The starting design is a 64-residue minibinder against a CopG-like ribbon-helix-helix domain-containing protein from Chloroflexota. The structures and the changes in binding described here are all computed, and none is measured.

Target sequence: MANTSVTIELPKTTFQQLQFVARKQHRSVPDVLKDILLKELPGLASLPYDVQSELAAFPDLSDDVLWLLARSALSKAQQEYLSGLNREAQRRPLSAEEKARQQALIDAYDRVLARRAQAAALLKTRGYDLSNPAVLQ

Starting design: MSESPEERFERKYRDAPPDSPEKLLYNVVRGAGSFPHPGFTDEQKEAAFRFPEAIVEFLRRERR

Here is the predicted structure of the unmutated complex.
């Protein structure tokens, strides 16, 4: 339901190693530590916080809105753009700007999947039968 | 010899129990038509198959 906090003591050398990694990656030590923990512990993967906050608002939505979200998709134009960038990446290195655009489209694709899943889960809790994937097309 | 990310996804989600969040996610993925996106590179496909685990964890956490 909510985040929880824990305080731990680390050996000095371990903390120095975390600082070195965080510095190289331009991240905070807590963020690096959380990433390492999520990578090493099965089933502890988590969605980005902004995605979790968005999904947490879905329980207040009407059935009609939840159905729209459950059937949502990345726009056709966005899908074509992503496919085009990935095709070009097979032929040549992408520029930094192109890589940033590519990553943004991948993130958007992933966010749409998360929205669909949360909306579908809520509809199921509200009594709808989602055993047939065709209802989610 | 080793299981591909797609084979792992199918093994974990396709045959999951009907009331599980894994099965719900599988139906959502198949309802969308394609997952991972057909234009993804192999590296992007591998990364994409880890995202369902995060979604399932979120759905389990929201069960009360």
């Amino acid at each position: 339901m909510a985040n929880t906090s824990v305080t731990i003591e680390l050996p000095k050398t371990t903390f120095q190693q975390l600082q070195f990694v965080a510095r190289k990656q331009h991240r905070s030590v807590p963020d690096v530590l959380k990433d390492i923990l999520l990578k090493e512990l099965p089933g502890l993967a988590s969605l980005p916080y902004d995605v979790q906050s968005e999904l947490a608002a879905f329980p207040d939505l009407s059935d009609d809105v939840l159905w729209l979200l459950a059937r949502s998709a990345l726009s056709k134009a966005q899908q074509e753009y992503l496919s085009g960038l990935n095709r070009e990446a097979q032929r040549r290195p992408l520029s930094a700007e192109e890589k940033a655009r590519q990553q943004a489209l991948i993130d958007a694709y992933d966010r749409v999947l998360a929205r669909r899943a949360q909306a579908a889960a809520l509809l199921k809790t509200r009594g709808y039968d989602l055993s047939n994937p065709a209802v989610l097309q | 010899m080793s299981e591909s990310p797609e084979e792992r996804f199918e093994r974990k989600y396709r045959d999951a129990p009907p009331d599980s969040p894994e099965k719900l996610l599988y139906n959502v993925v198949r309802g969308a038509g394609s997952f991972p996106h057909p234009g993804f590179t192999d590296e992007q496909k591998e990364a994409a198959f880890r995202f369902p685990e995060a979604i399932v964890e979120f759905l389990r956490r929201e069960r009360r």

The binder's second and third helices lie against the target helix that carries Y109, L113 and A117. The third also reaches target residues A45 to L55, while the loop between the two runs past the target's Y109 and N86.

## Design 1

Do P36V, G39S, E57Y and F58M together hold the target more firmly than the starting design does? No, the predicted hold is less firm.

In the binder's loop, V36 gains a backbone hydrogen bond to target Y109 as S34 loses one, and S39 adds contacts with target S83 and N86. In the third helix, Y57 reaches target P42, while M58 keeps the phenylalanine's contacts with target L47 and L55 but loses Q52. Giving up that ring may be costly, though no edit is tested alone.

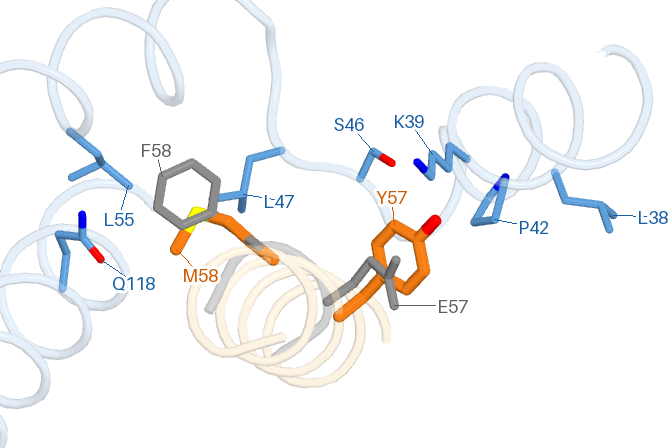
F58M and E57Y near target P42, L47 and L55, with old side chains gray, new ones orange and target residues blue. Dashes in these pictures mark polar contacts in a single prediction; the description keeps to bonds found in a majority of the models.

## Design 2

Does F58Y help or harm binding? It helps, by prediction, and becomes part of the running best.

Tyrosine keeps the ring against target L47, Q52 and L55 and adds a hydrogen bond to the backbone of target A56. The likely benefit is a polar anchor gained without sacrificing packing. Binder V28 also picks up a backbone hydrogen bond to target R116.

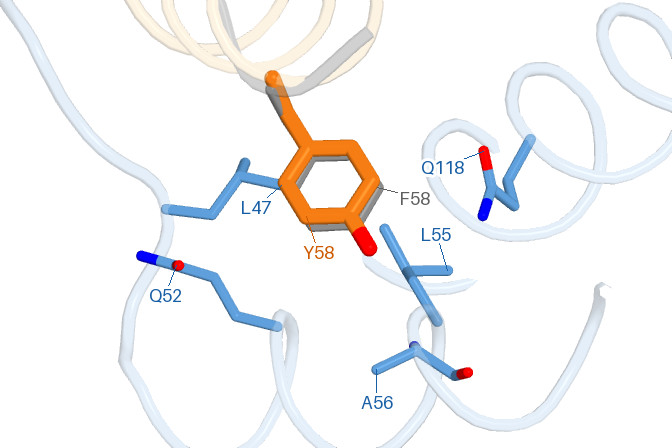
F58Y with target L47, Q52, L55 and A56.

## Design 3

Is it correct to say that F40L outperforms the running best? No, predicted binding is on par, so F40 stays.

Here the loop phenylalanine only grazes target N86 and I106, and leucine settles against N86. Binder Q44 gains a hydrogen bond to target Q102, while binder H37 leaves target Q79. An aromatic ring seems dispensable at 40.

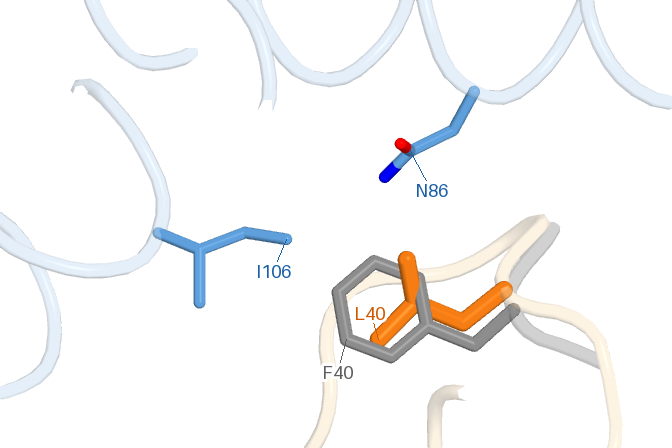
F40L beside target N86 and I106.

## Design 4

Do D19P, L25M, N27Y and Q44H leave the target bound more firmly? No, much less firmly in the prediction.

The variant has no reliable placement on the target, so its contacts are unknown. Previously, binder L25 rested on target L113, and N27 lay against target P133 and hydrogen-bonded to the backbone of L130. D19 and Q44 made only faint contact. A bulky tyrosine might not reproduce the asparagine's bond, but any of the edits could be responsible.

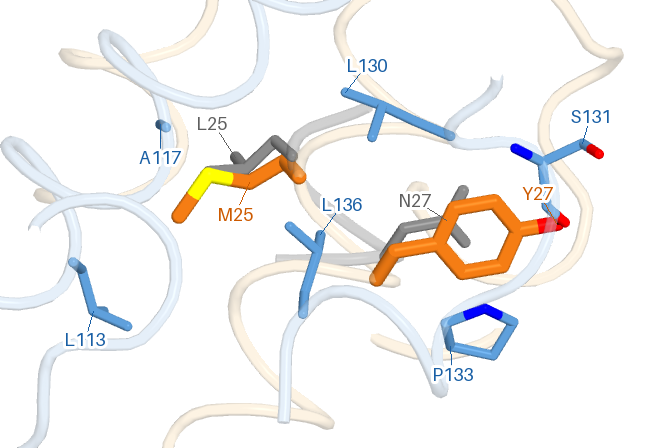
N27Y and L25M near target L113, L130 and P133.

## Design 5

What do L24Y, R50Y, A54R and I55L do to binding? They are predicted to harm it greatly.

No dependable bound arrangement emerges. R50 has no lasting target contact, but the other edits replace nonpolar packing: L24 on target A120, A121 and L130, A54 on target A45 to L47, and I55 on target L113 and A114. Changing size or shape at so many fitted sites plausibly spoils the match.

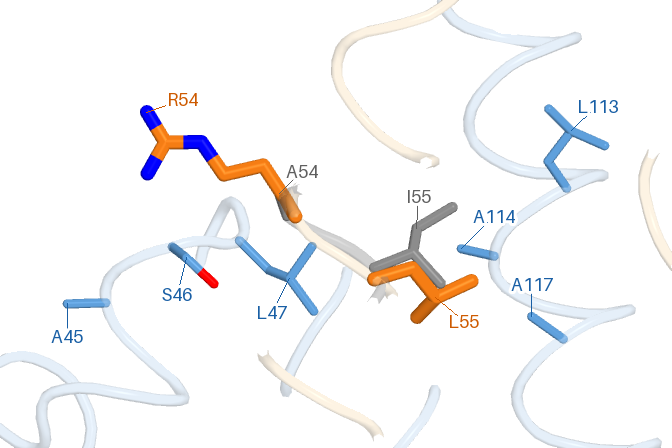
I55L and A54R near target A45, S46, L47, L113 and A114.

## Design 6

Does the variant with L25K, R30G, A54Q and Y58A outperform the running best? No, its computed binding falls far short.

Its position on the target is uncertain too. Lysine puts a charge where L25 met target L113, and glycine removes the side chain that lay on target P133. Glutamine needs more room than A54 beside target L47, and alanine strips away the ring and hydroxyl of Y58. Each is a possible cause.

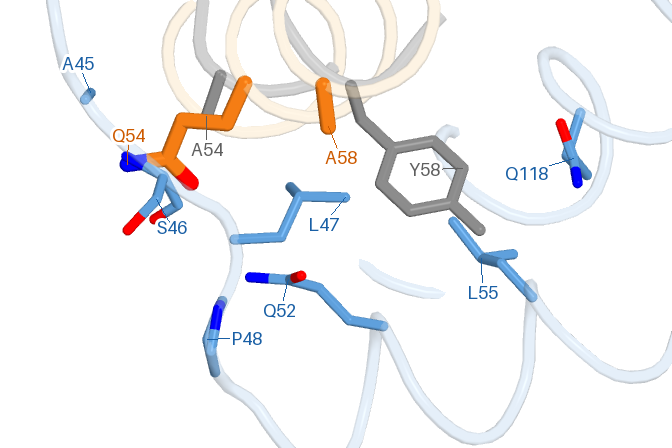
A54Q and Y58A near target A45, L47, Q52 and L55, with the variant laid onto the earlier design's pose.

## Design 7

Is the target held more firmly with V28I? No, the modelled binding is weaker.

In the binder's second helix, isoleucine touches the same target residues as valine (R116, A117 and L136), but the backbone hydrogen bond to R116 disappears. The extra carbon finds no new partner and may crowd the helices apart.

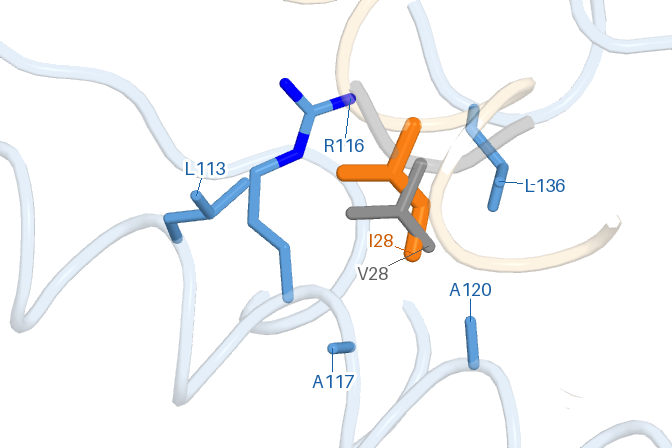
V28I among target R116, A117 and L136.

## Design 8

Does F40Y help or harm? Neither, really: predicted binding is about the same, and the edit is not kept.

Tyrosine lies more fully against target N86 and I106 than phenylalanine does, while binder H37 loses target Q79. The hydroxyl finds no hydrogen-bond partner on the target. As with leucine, the position appears tolerant.

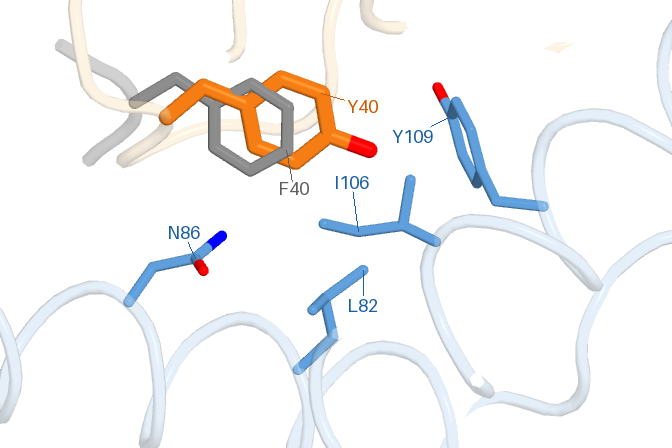
F40Y with target L82, N86, I106 and Y109.

## Design 9

Would it be correct to rank S34Q above the running best? No, the two are predicted to bind about equally, so serine stays.

Glutamine retains the loop's backbone hydrogen bond to target Y109, leans on that ring and hydrogen-bonds to target Q79. Binder F35 adds a backbone bond to Y109 as well. Perhaps the gains only repay the cost of immobilizing a long side chain and shedding its water.

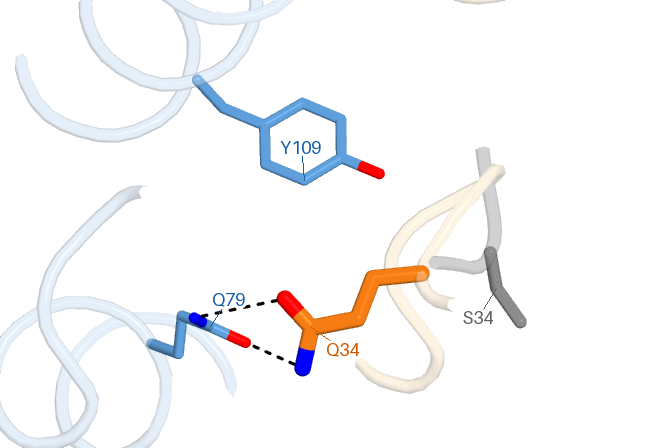
S34Q beside target Q79 and Y109.

## Design 10

Do L25W, Q44H, A54W and L59H tighten the binder's hold? No, they are predicted to loosen it greatly.

The binder shifts on the target. W25 adds target A117 to its L113 contact, and H44 meets target I106. W54 trades target A45 and S46 for G43, L44 and L55, while H59 leaves target A117 for Q118, A121 and L122. Meanwhile binder H37, F51 and I55 lose target Y109, D110 and L113, respectively. The larger side chains probably gain their contacts by displacing established ones.

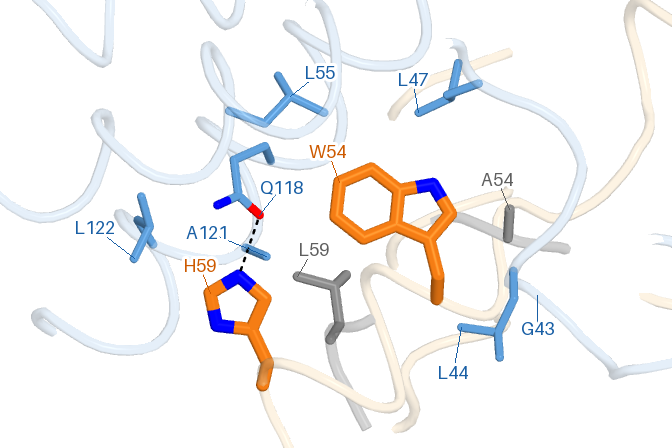
A54W and L59H near target L44, L47, Q118 and A121, with the old binder laid onto the new pose.

## Design 11

Is Y13F a help or a hindrance? It helps the predicted binding and is carried forward.

This residue lies in the binder's first helix and has no stable target contact with or without its hydroxyl. The interface offers no explanation, though an effect on the binder's own fold is possible.

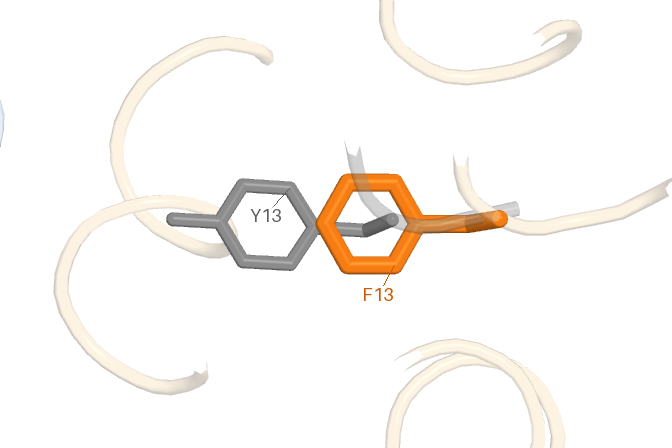
Y13F, with no target residue close enough to be drawn.

## Design 12

Does S34G outperform the running best? No, it underperforms in the prediction.

Serine and glycine both make the backbone hydrogen bond to target Y109, so the contacts do not account for the decline. Glycine makes a loop more flexible, and the effect of that may depend on the surrounding sequence.

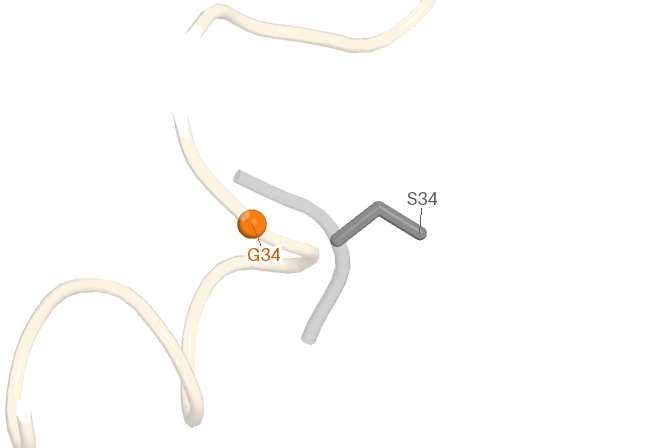
S34G, with no target residue near enough to be drawn.

## Design 13

Does F35V leave the target more firmly bound? No, less firmly, as modelled.

The loop phenylalanine rests on target L113, whereas valine touches Y109 instead. Binder F40 gains contact with target N86, but that apparently does not make up for withdrawing a large nonpolar side chain from L113.

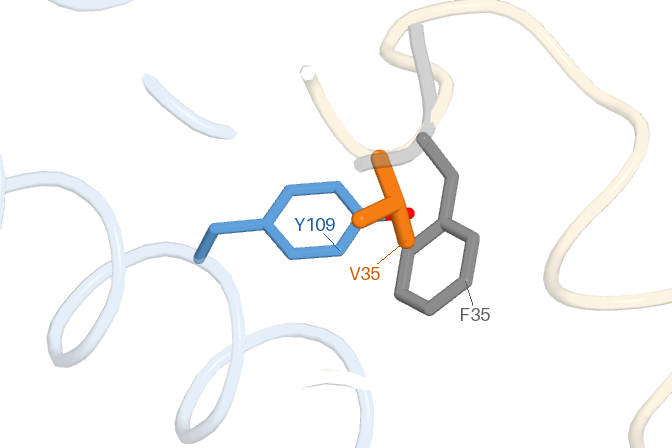
F35V beside target Y109, with the old binder laid onto the new pose.

## Design 14

Does Q44E help or harm binding? The prediction is that it harms.

In the third helix, glutamine hydrogen-bonds to target N86 and sits against I106. Glutamate gives up both for a salt bridge with target K99. Binder V28 also loses target L136, and S34 loses its bond to target Y109. A neutral amide, which can both donate and accept hydrogen bonds, seems to suit this site better than a charge.

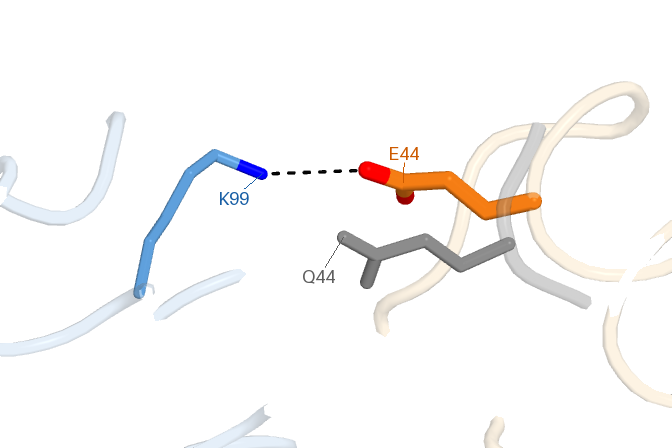
Q44E with target K99, the old binder laid onto the new pose.

## Design 15

Is it correct that R30K, G31A, F40Y and R63E together outperform the running best? Yes, they are predicted to, and all four are kept.

In the second helix, K30 gives up a faint contact with target P133, while A31 rests on target L136, which glycine only skimmed. Y40 lies on target N86 and I106, where F40 last met L82 and Y109. Position 63 makes no lasting contact either way. Binder H37 gains target N86 and Q44 bonds to target Q103, while V28 loses L136 and its bond to R116 on the target.

Alanine may also steady the helix. F40Y alone made little difference earlier, and no single edit can take the credit.

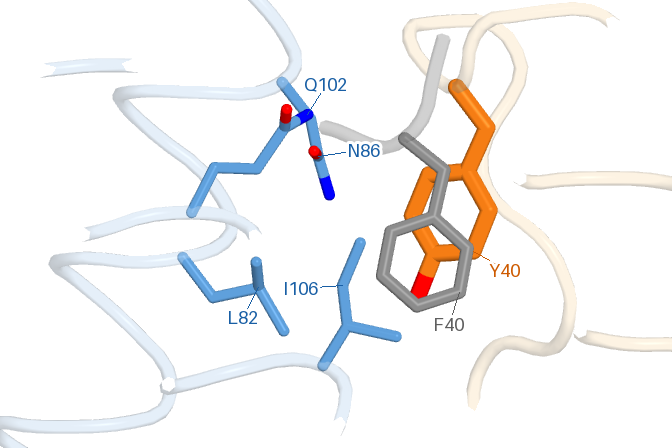
F40Y near target L82, N86 and I106, with the old binder laid onto the new pose.

## Design 16

Does R50Y give a firmer hold on the target? No, the expected hold is weaker.

The third-helix arginine brushes target A45, whereas tyrosine lies against target L44. That added packing does not explain the loss, though removing a charged, helix-friendly residue may matter.

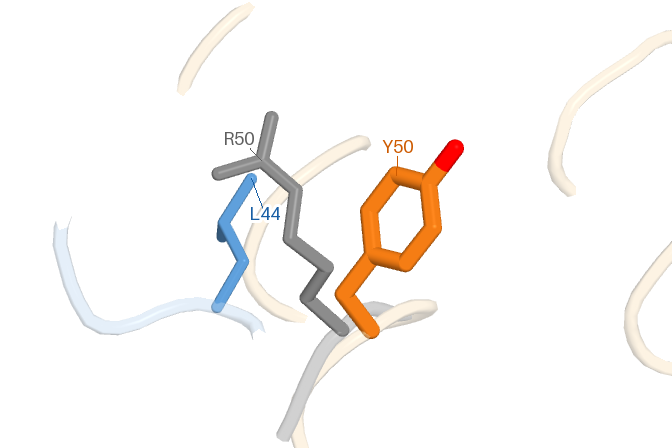
R50Y beside target L44, with the old binder laid onto the new pose.

## Design 17

Does P52L help or harm? It is predicted to help, and it joins the running best.

Proline has no consistent target contact, and leucine only just reaches target L113. Binder S34 loses its bond to target Y109, and L59 loses target A121. The gain may instead come from within the third helix, since leucine supplies the backbone hydrogen-bond donor that proline lacks.

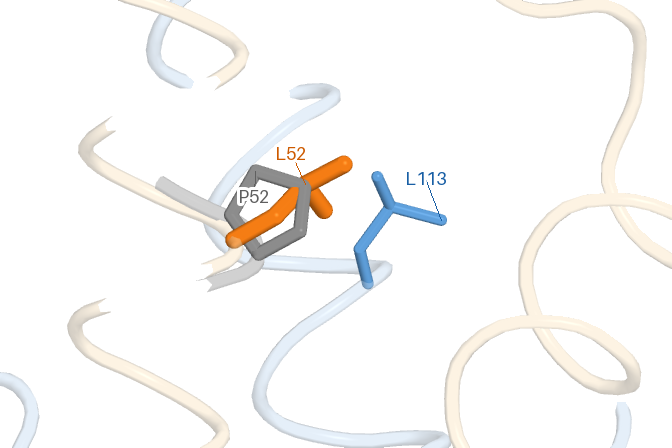
P52L near target L113.

## Design 18

Does combining P5V, V28G and S34G beat the running best? Yes, computed binding improves, and all three are carried forward.

Position 5, in the first helix, stays clear of the target. V28 rested on target R116, while G28 only skims R116 and L136. G34 restores the backbone hydrogen bond to target Y109, and binder G33 adds another. Binder H37 now lies on Y109, and L59 on target Q118.

Less bulk at 28 may let the loop settle closer, which would fit the decline with isoleucine. S34G alone was unfavorable earlier, so the result belongs to the combination.

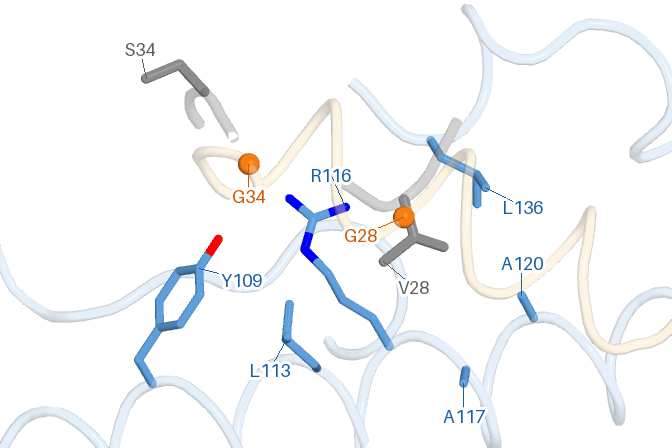
V28G and S34G near target Y109, R116 and L136.

## Design 19

Is the target bound more firmly with E46N? No, about as firmly by prediction, so E46 stays.

The third-helix glutamate only grazes target K39, and asparagine makes no lasting contact. The opposite charges apparently contribute little at such a loose contact.

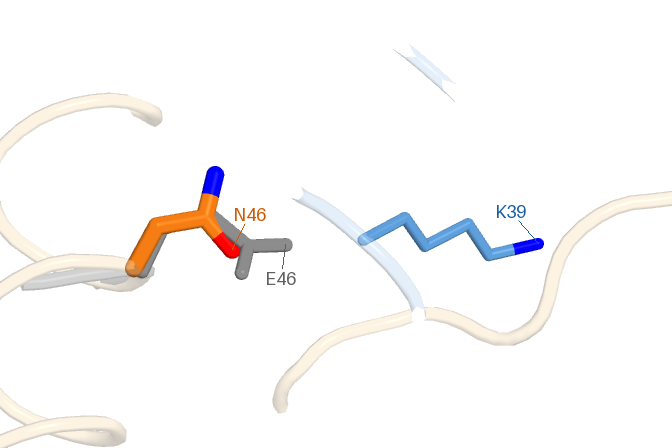
E46N near target K39.

## What the target wants

The overall best is design 18, predicted to bind far better than the start, with a confidently modelled interface. It carries P5V, Y13F, V28G, R30K, G31A, S34G, F40Y, P52L, Y58F's reverse (F58Y) and R63E.

Final design: MSESVEERFERKFRDAPPDSPEKLLYNGVKAAGGFPHPGYTDEQKEAAFRFLEAIVEYLRREER

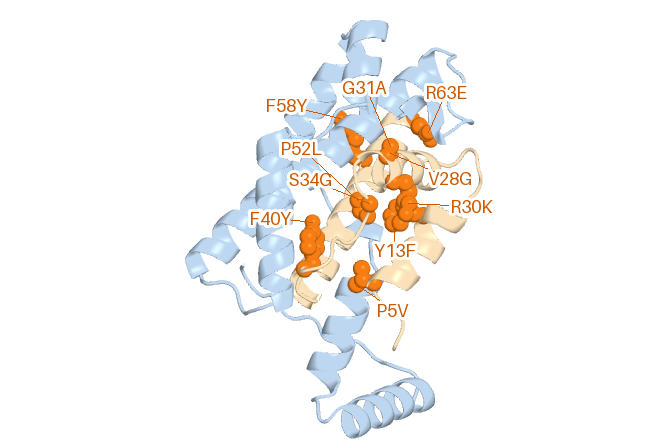
The whole final complex, with the target pale blue, the binder pale orange and side chains that differ from the start as orange spheres.

The predictions favor nonpolar packing along the target's L113 helix, supplied by binder L24, V29, F51, I55 and L59, with a small A54 against target A45 to L47. Most of these were never changed alone, so their individual weight is uncertain. The clearest preference is tyrosine at 58, covering target L47, Q52 and L55 while bonding to the backbone of A56.

In the binder's loop, they favor backbone hydrogen bonds to target Y109 and phenylalanine over valine at 35, while 40 accepts leucine or an aromatic ring. Glutamine suits 44, where it ends up bonding to target Q102 and Q103. Phenylalanine at 13 and leucine at 52 help despite little or no target contact, and the glycines at 28 and 34 are supported only in combination.

The predictions argue against added bulk at 28, glutamate at 44, tyrosine at 50, and changing several packed positions at once, as in every variant that enlarged A54.